# Mutating a minibinder against a NUDIX domain protein

The target was a NUDIX domain-containing protein from an Armatimonadota bacterium.

Target sequence: MALDLSMRRTNAMKVRVAGIVIKDDRLLLVKHRRRGLSYWAFPGGAVQEFERLPDALTRELREETGLDVEPGRLVYIVETFDSRGQGTHTLNLFYLADVVGEVATAVQNGGGGEHLDVPEFVPLDGLADIELYPEIAEVIKRSTKTGFPIEAQYLGNLWSSDKE

Starting minibinder sequence: MTRRERRRERWRPYAPLLREQREEFIAAGLWSPEHEEIFEKLMDALEKGSAAGLAYFIQLLRLLDEAEEAGAFGPDDDRRRRRR

Predicted starting complex, target first:
Amino acid sequence: MALDLSMRRTNAMKVRVAGIVIKDDRLLLVKHRRRGLSYWAFPGGAVQEFERLPDALTRELREETGLDVEPGRLVYIVETFDSRGQGTHTLNLFYLADVVGEVATAVQNGGGGEHLDVPEFVPLDGLADIELYPEIAEVIKRSTKTGFPIEAQYLGNLWSSDKE
Amino acid sequence: MTRRERRRERWRPYAPLLREQREEFIAAGLWSPEHEEIFEKLMDALEKGSAAGLAYFIQLLRLLDEAEEAGAFGPDDDRRRRRR
């Protein structure tokens, strides 16, 4: 019986940390430009083997945005996967984080070119006008008014918010 | 205007670019059955204005990047650090 390597791929869950950084009613996001197309996502990335979650967050935000941040608490746990068992299954861990030091315009605009991500502080009032992945904007906006959870909340699979 | 209608409008200019990308990757021998399956789901979602469209788009982009890295540059390229 031949070994089916596709089984190993479908079992590989990715763990991703993401930062929720809010300053002056603006949310730090990254505009991903790929192949002439664009979408917005939270700054963050895959956790490396033997890497602590807060360390992954600091590393990824520095790499993506040029900003140094101090990780706060974990506030949301979000899965993203196609329930039909295709593509990547990702566990997204959302941390509050604060920028350390002064925020320079050049640092906020880090990265350039067609295949590089562009960091930007986006007004909370403007989130309905962008394609933001995953679709957690309403939870974020509500939490800025009522407080972020003290204990992390599992929000389920947010691969798509449409119920179709 | 509904949410689905707004999504269709925002994504309308993207469909021809995605088709062009598909043709380029096919010509380069980098387009797999998995690419084709995700592409078909993506195009259907874009036409309907489904929120799943963004998720399929992100999936396809990751597959395209992986195929390019495997086919063009080899293991000593810093691109192996693109795990976001």

All structures and effects on binding described here were computed, and none has been tested by experiment.

## R4F

With R4F in the binder's first helix, predicted binding held steady. The arginine had formed a salt bridge with target D162, whereas phenylalanine simply rested against that residue, which suggests the charge pair was dispensable. The starting design remained the template, the best design so far and the basis for the next mutant.

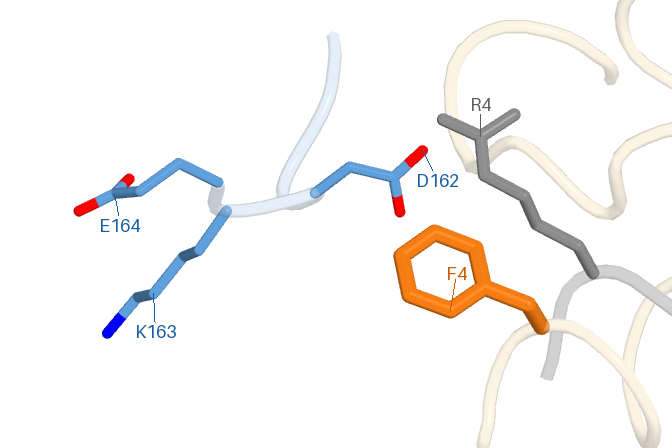
R4F beside target D162, K163 and E164, with the old side chain in gray, the new one in orange and target residues in blue. Throughout, dashed lines are the polar contacts of just the one model drawn; the text counts only contacts that most of the models share.

## L61F and L64F

The binder with L61F and L64F was predicted to be comparable to the template. In helix 3, L61 had touched target R34 and Y39, and the larger F61 also reached H32, R33 and L37. Position 64 shifted from target R35 to R34. Meanwhile, target R35 lost its salt bridges to binder D65 and E68 and gained one to E24. The wider aromatic contact may have been offset by this rearrangement, and neither mutation was kept.

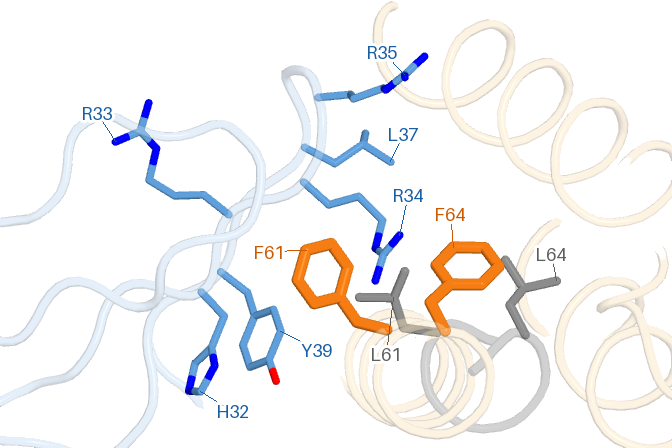
L61F and L64F with target H32, R33, R34, R35, L37 and Y39.

## R84H

R84H, at the binder's C-terminus, left predicted binding as it was. The arginine had only grazed target R16 and G44 to A46, and histidine found no lasting partner, so this tail residue probably contributed little. Some distant contacts with target S160 and D162 also disappeared, at no apparent cost. The template was unchanged.

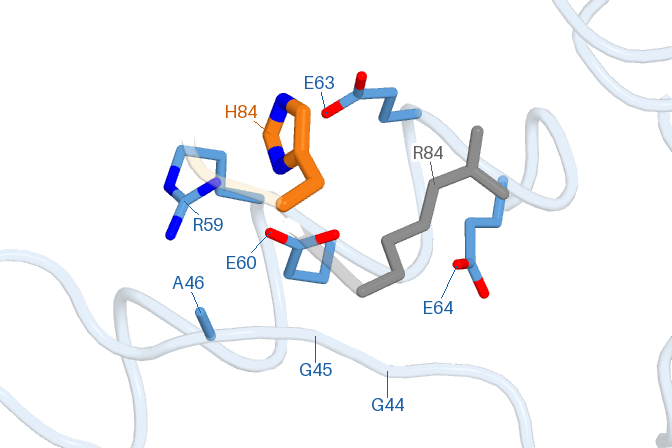
Binder R84H near target G44 to A46, R59, E60, E63 and E64.

## Y14W and K41H

When Y14W and K41H were made together, predicted binding improved. In helix 1, Y14 had lain against target L37 and hydrogen-bonded to S38. Tryptophan gave up those bonds, but its broader ring spanned both L37 and E131. In helix 2, K41 had hydrogen-bonded to target Q86 while sitting close to the like charge of target R84. Histidine, usually neutral, hydrogen-bonded to that arginine instead.

Better surface coverage and relief of repulsion are both plausible explanations, but neither mutation was tested alone. The double mutant became the template.

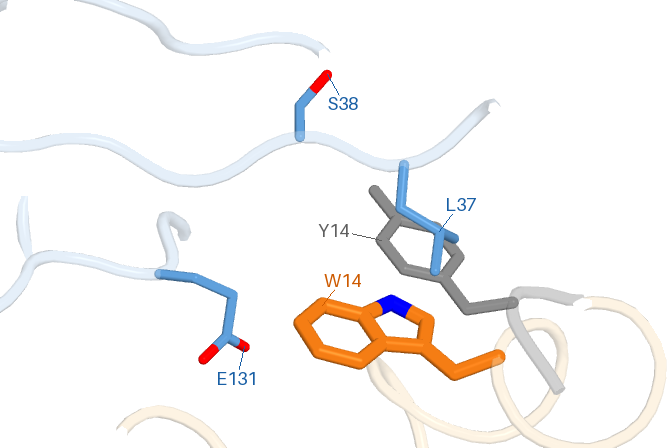
Y14W with target L37, S38 and E131.

## A52I

As a variant of the new template, A52I was predicted to be an equally effective binder. Near the start of helix 3, alanine had made only light contact with target S160 and D162. Isoleucine leaned more fully on S160, but a small polar residue probably offers little reward for added hydrophobic bulk. The mutation was not retained.

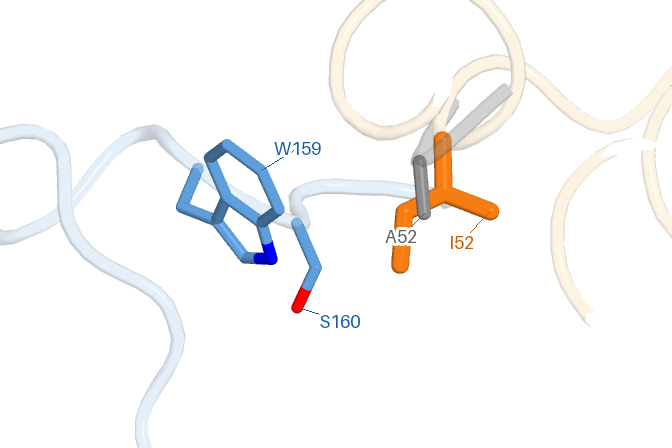
A52I beside target W159 and S160.

## A55V

With A55V, predicted binding weakened. Both side chains sat against target Y133 and W159, so valine gained no new partner. Elsewhere, binder H41 lost its hydrogen bond to target R84, and binder L61 lost contact with target Y39. Valine branches at its beta carbon, next to the backbone, and may have fitted poorly against the two aromatic rings. The template kept A55.

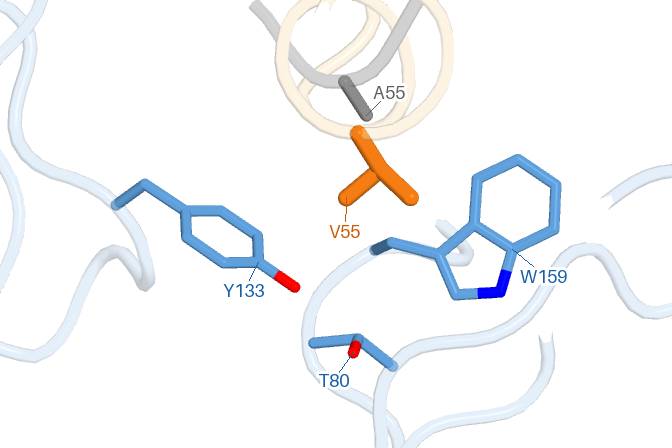
A55V with target T80, Y133 and W159.

## R3Y and A52G

The binder carrying R3Y and A52G was a match for the template in predicted binding. In helix 1, R3 had scarcely reached target E138, whereas tyrosine lay against it and formed a hydrogen bond. G52 merely skimmed target W159 and S160, and binder S50 lost a hydrogen bond to target D162. Either these changes mattered little or they canceled out. Neither mutation was carried forward.

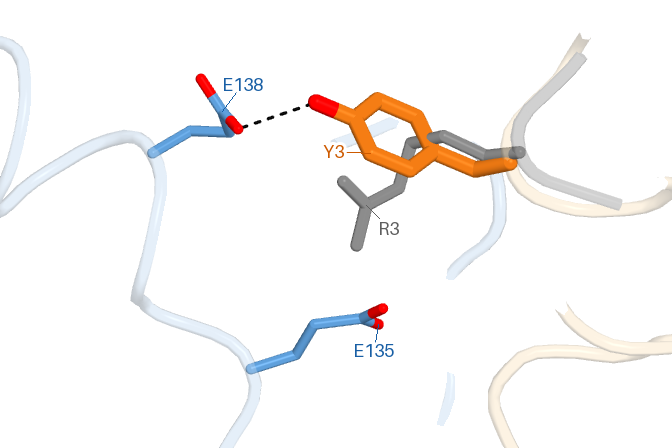
R3Y near target E135 and E138.

## F57M

F57M, in helix 3, greatly strengthened predicted binding. Methionine touched the same target residues as phenylalanine, L37 and Y39, but the binder settled into a shifted pose. Binder L17 now reached target G36, and binder D65 gained a salt bridge with target R34, while binder L54 drew away from target Y39.

A flexible, unbranched hydrophobic chain may have let the helix seat itself in a way the rigid ring had prevented. An unchanged set of partners can thus conceal a large difference in fit. This mutant became the template.

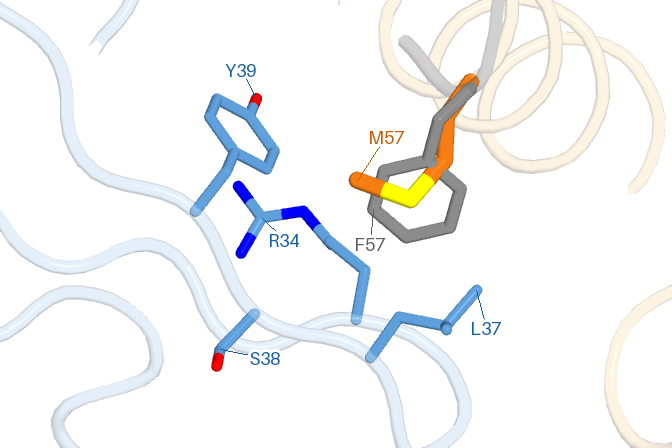
F57M with target R34, L37, S38 and Y39.

## Q21D

In the case of Q21D, predicted binding suffered. In helix 1, glutamine had lain along target R35 and hydrogen-bonded to it. Aspartate formed a salt bridge with that arginine, but R35 lost its contacts with binder L61 and L64 and its salt bridge with D65. The new charge may have drawn R35 away from partners that already held it well. The mutation was discarded.

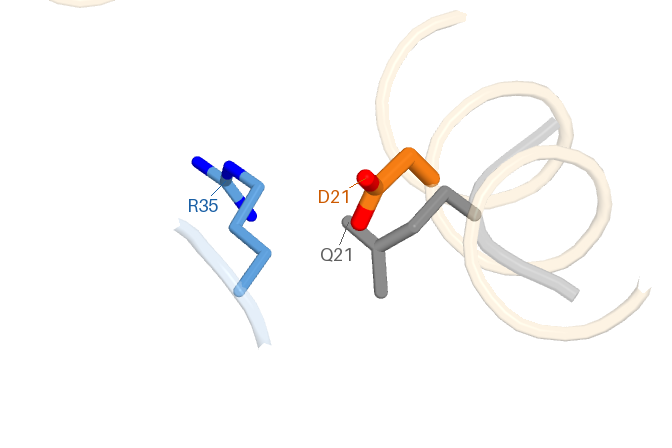
Q21D beside target R35.

## L17T

As a variant of the template, L17T was expected to bind about equally well. Leucine, in helix 1, had covered target G36 and L37, and the smaller threonine touched only L37. The G36 contact that had appeared with F57M therefore seemed inessential. The template retained L17.

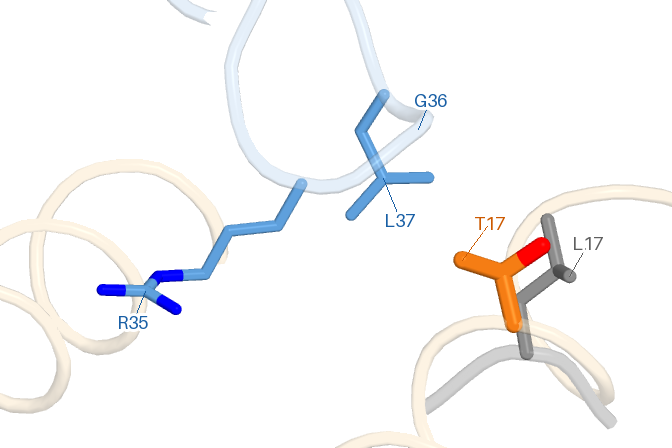
L17T with target R35, G36 and L37.

## I58M

With I58M, modeled binding declined. Both residues lay against target Y39 and Y133 from helix 3, and the only contact lost was between binder Q59 and target W159, so the contacts explain little. Perhaps the compact isoleucine filled this spot more snugly. Methionine's success one position earlier did not transfer, and I58 stayed.

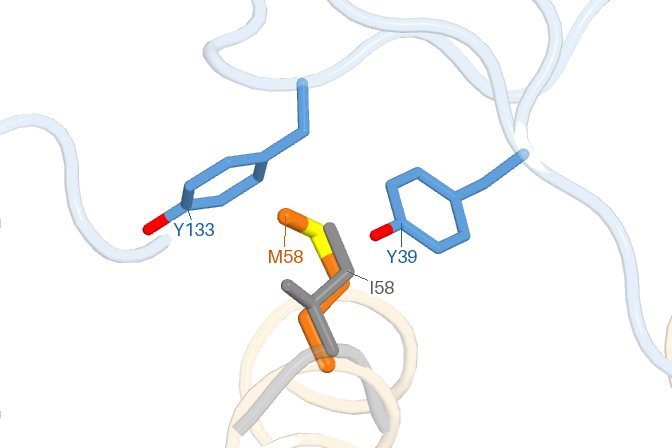
I58M with target Y39 and Y133.

## M57K and L61F

The binder with M57K and L61F was predicted to be weaker than the template. Lysine hydrogen-bonded to the backbone of target S38 but gave up methionine's packing against L37 and Y39. F61 kept target R34, L37 and Y39 but lost R35. The pose moved, and binder F25 and L64 also parted from target R35.

Placing a charge on a hydrophobic patch is the likelier cause, since L61F had been tolerated earlier, though with another partner mutation and an older template. Both mutations were dropped.

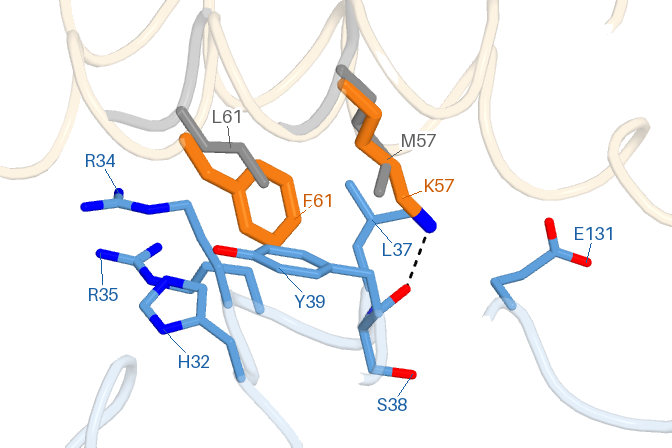
M57K and L61F with target H32, R34, R35, L37, S38, Y39 and E131.

## G49N and Y56F

G49N and Y56F together weakened predicted binding. Position 49, in the loop before helix 3, only brushed target D162 as either residue. F56 kept the tyrosine's contact with target W159 and added one with D82. The pose shifted, bringing binder D65 against target H115 and taking binder L17 off target G36.

These contacts give no clear explanation. The loop may have needed glycine's flexibility, or the tyrosine hydroxyl may have suited its polar surroundings. The template stayed as it was.

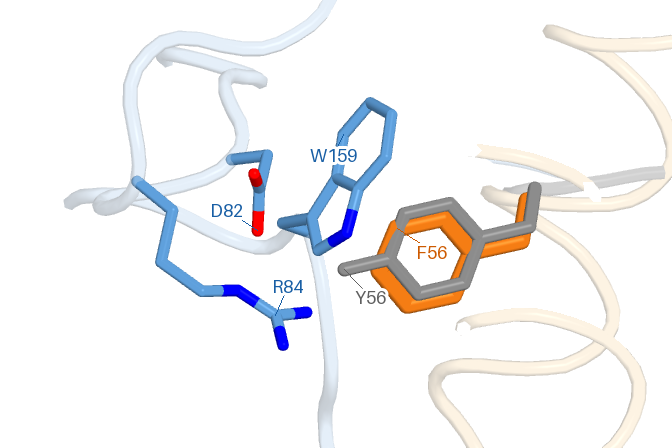
Y56F with target D82, R84 and W159.

## Q21N and A55P

With Q21N and A55P combined, predicted binding improved. Asparagine stayed against target R35 and hydrogen-bonded to its backbone, without the charge that aspartate had brought. Proline kept alanine's contacts with target Y133 and W159, while W159 gained contact with binder A52 and lost it with Q59.

Proline is often tolerated near the start of a helix, and its compact ring can sit well against aromatic faces, which may explain why it fared differently from valine. The credit could not be divided between the mutations, and both entered the template.

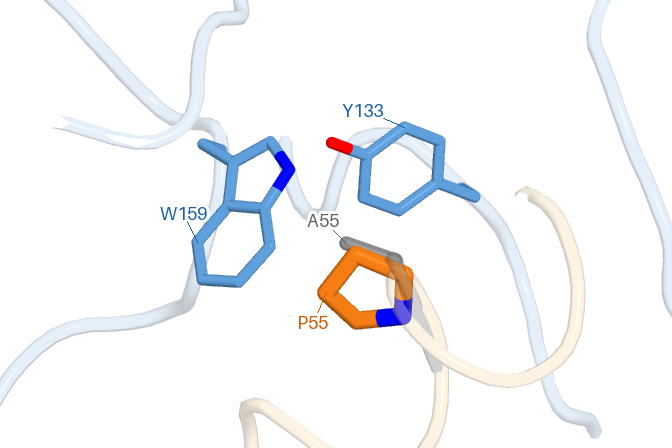
A55P with target Y133 and W159.

## P55I and Q59S

The variant with P55I and Q59S was predicted to be a far weaker binder. Isoleucine still touched target Y133 and W159, but binder A52 lost its backbone hydrogen bond to target S160. Further along helix 3, position 59 traded faint contact with target Q86 and G87 for equally faint contact with W159.

Like valine, isoleucine is beta-branched and may have pushed the start of the helix out of place, although serine could also have contributed. Neither mutation was kept.

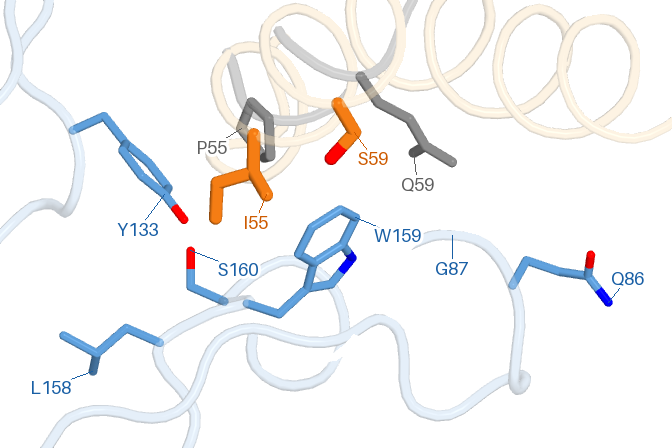
P55I and Q59S with target Q86, G87, Y133, L158, W159 and S160.

## A51P and Q59L

With A51P and Q59L, predicted binding was about the same. Proline rested on target S161 as alanine had. Leucine made fuller contact with target Q86 and G87 than glutamine, and binder Y56 gained a hydrogen bond to target D82. These additions brought no net benefit, perhaps because that polar region offered leucine little to bury, and the template was unchanged.

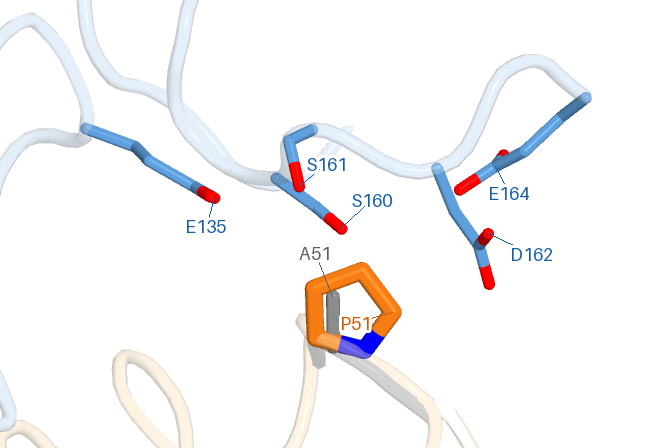
A51P near target E135, S160, S161, D162 and E164.

## The best design

The best design carried Y14W, Q21N, K41H, A55P and F57M. It was predicted to bind far better than the starting design, and its interface was modeled with confidence.

Final sequence: MTRRERRRERWRPWAPLLRENREEFIAAGLWSPEHEEIFEHLMDALEKGSAAGLPYMIQLLRLLDEAEEAGAFGPDDDRRRRRR

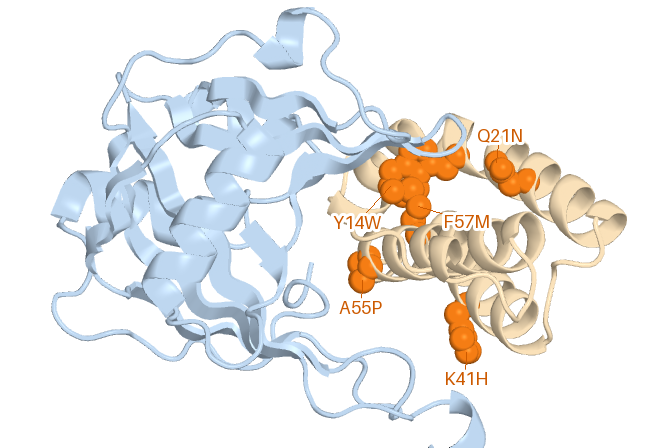
The final complex, with the target in pale blue, the binder in pale orange and the side chains that differ from the start as orange spheres.

## What this target wants from a binder

The predictions favored close hydrophobic packing from binder helix 3 onto target L37, Y39, Y133 and W159. The clearest preference was for flexible methionine over phenylalanine at binder position 57, while neighboring position 58 preferred isoleucine to methionine. Position 55 did best with a compact residue, proline or alanine. From helix 1, tryptophan at 14 covered target L37 and E131, although its benefit was seen only together with K41H.

Around this core, the favored design held target R35 with binder F25, L61, L64 and a neutral N21, with D65 and E68 supplying salt bridges. It faced target R84 with hydrogen-bonding H41 and Y56. Binder positions 3, 4, 17, 51, 52 and 84 tolerated the changes tried, without gain.

The predictions argued against beta-branched residues at 55, aspartate at 21 and, on evidence from double mutants only, lysine at 57 and the combination of G49N with Y56F. Overall, they favored side chains that fitted the existing interface over those that merely added a contact.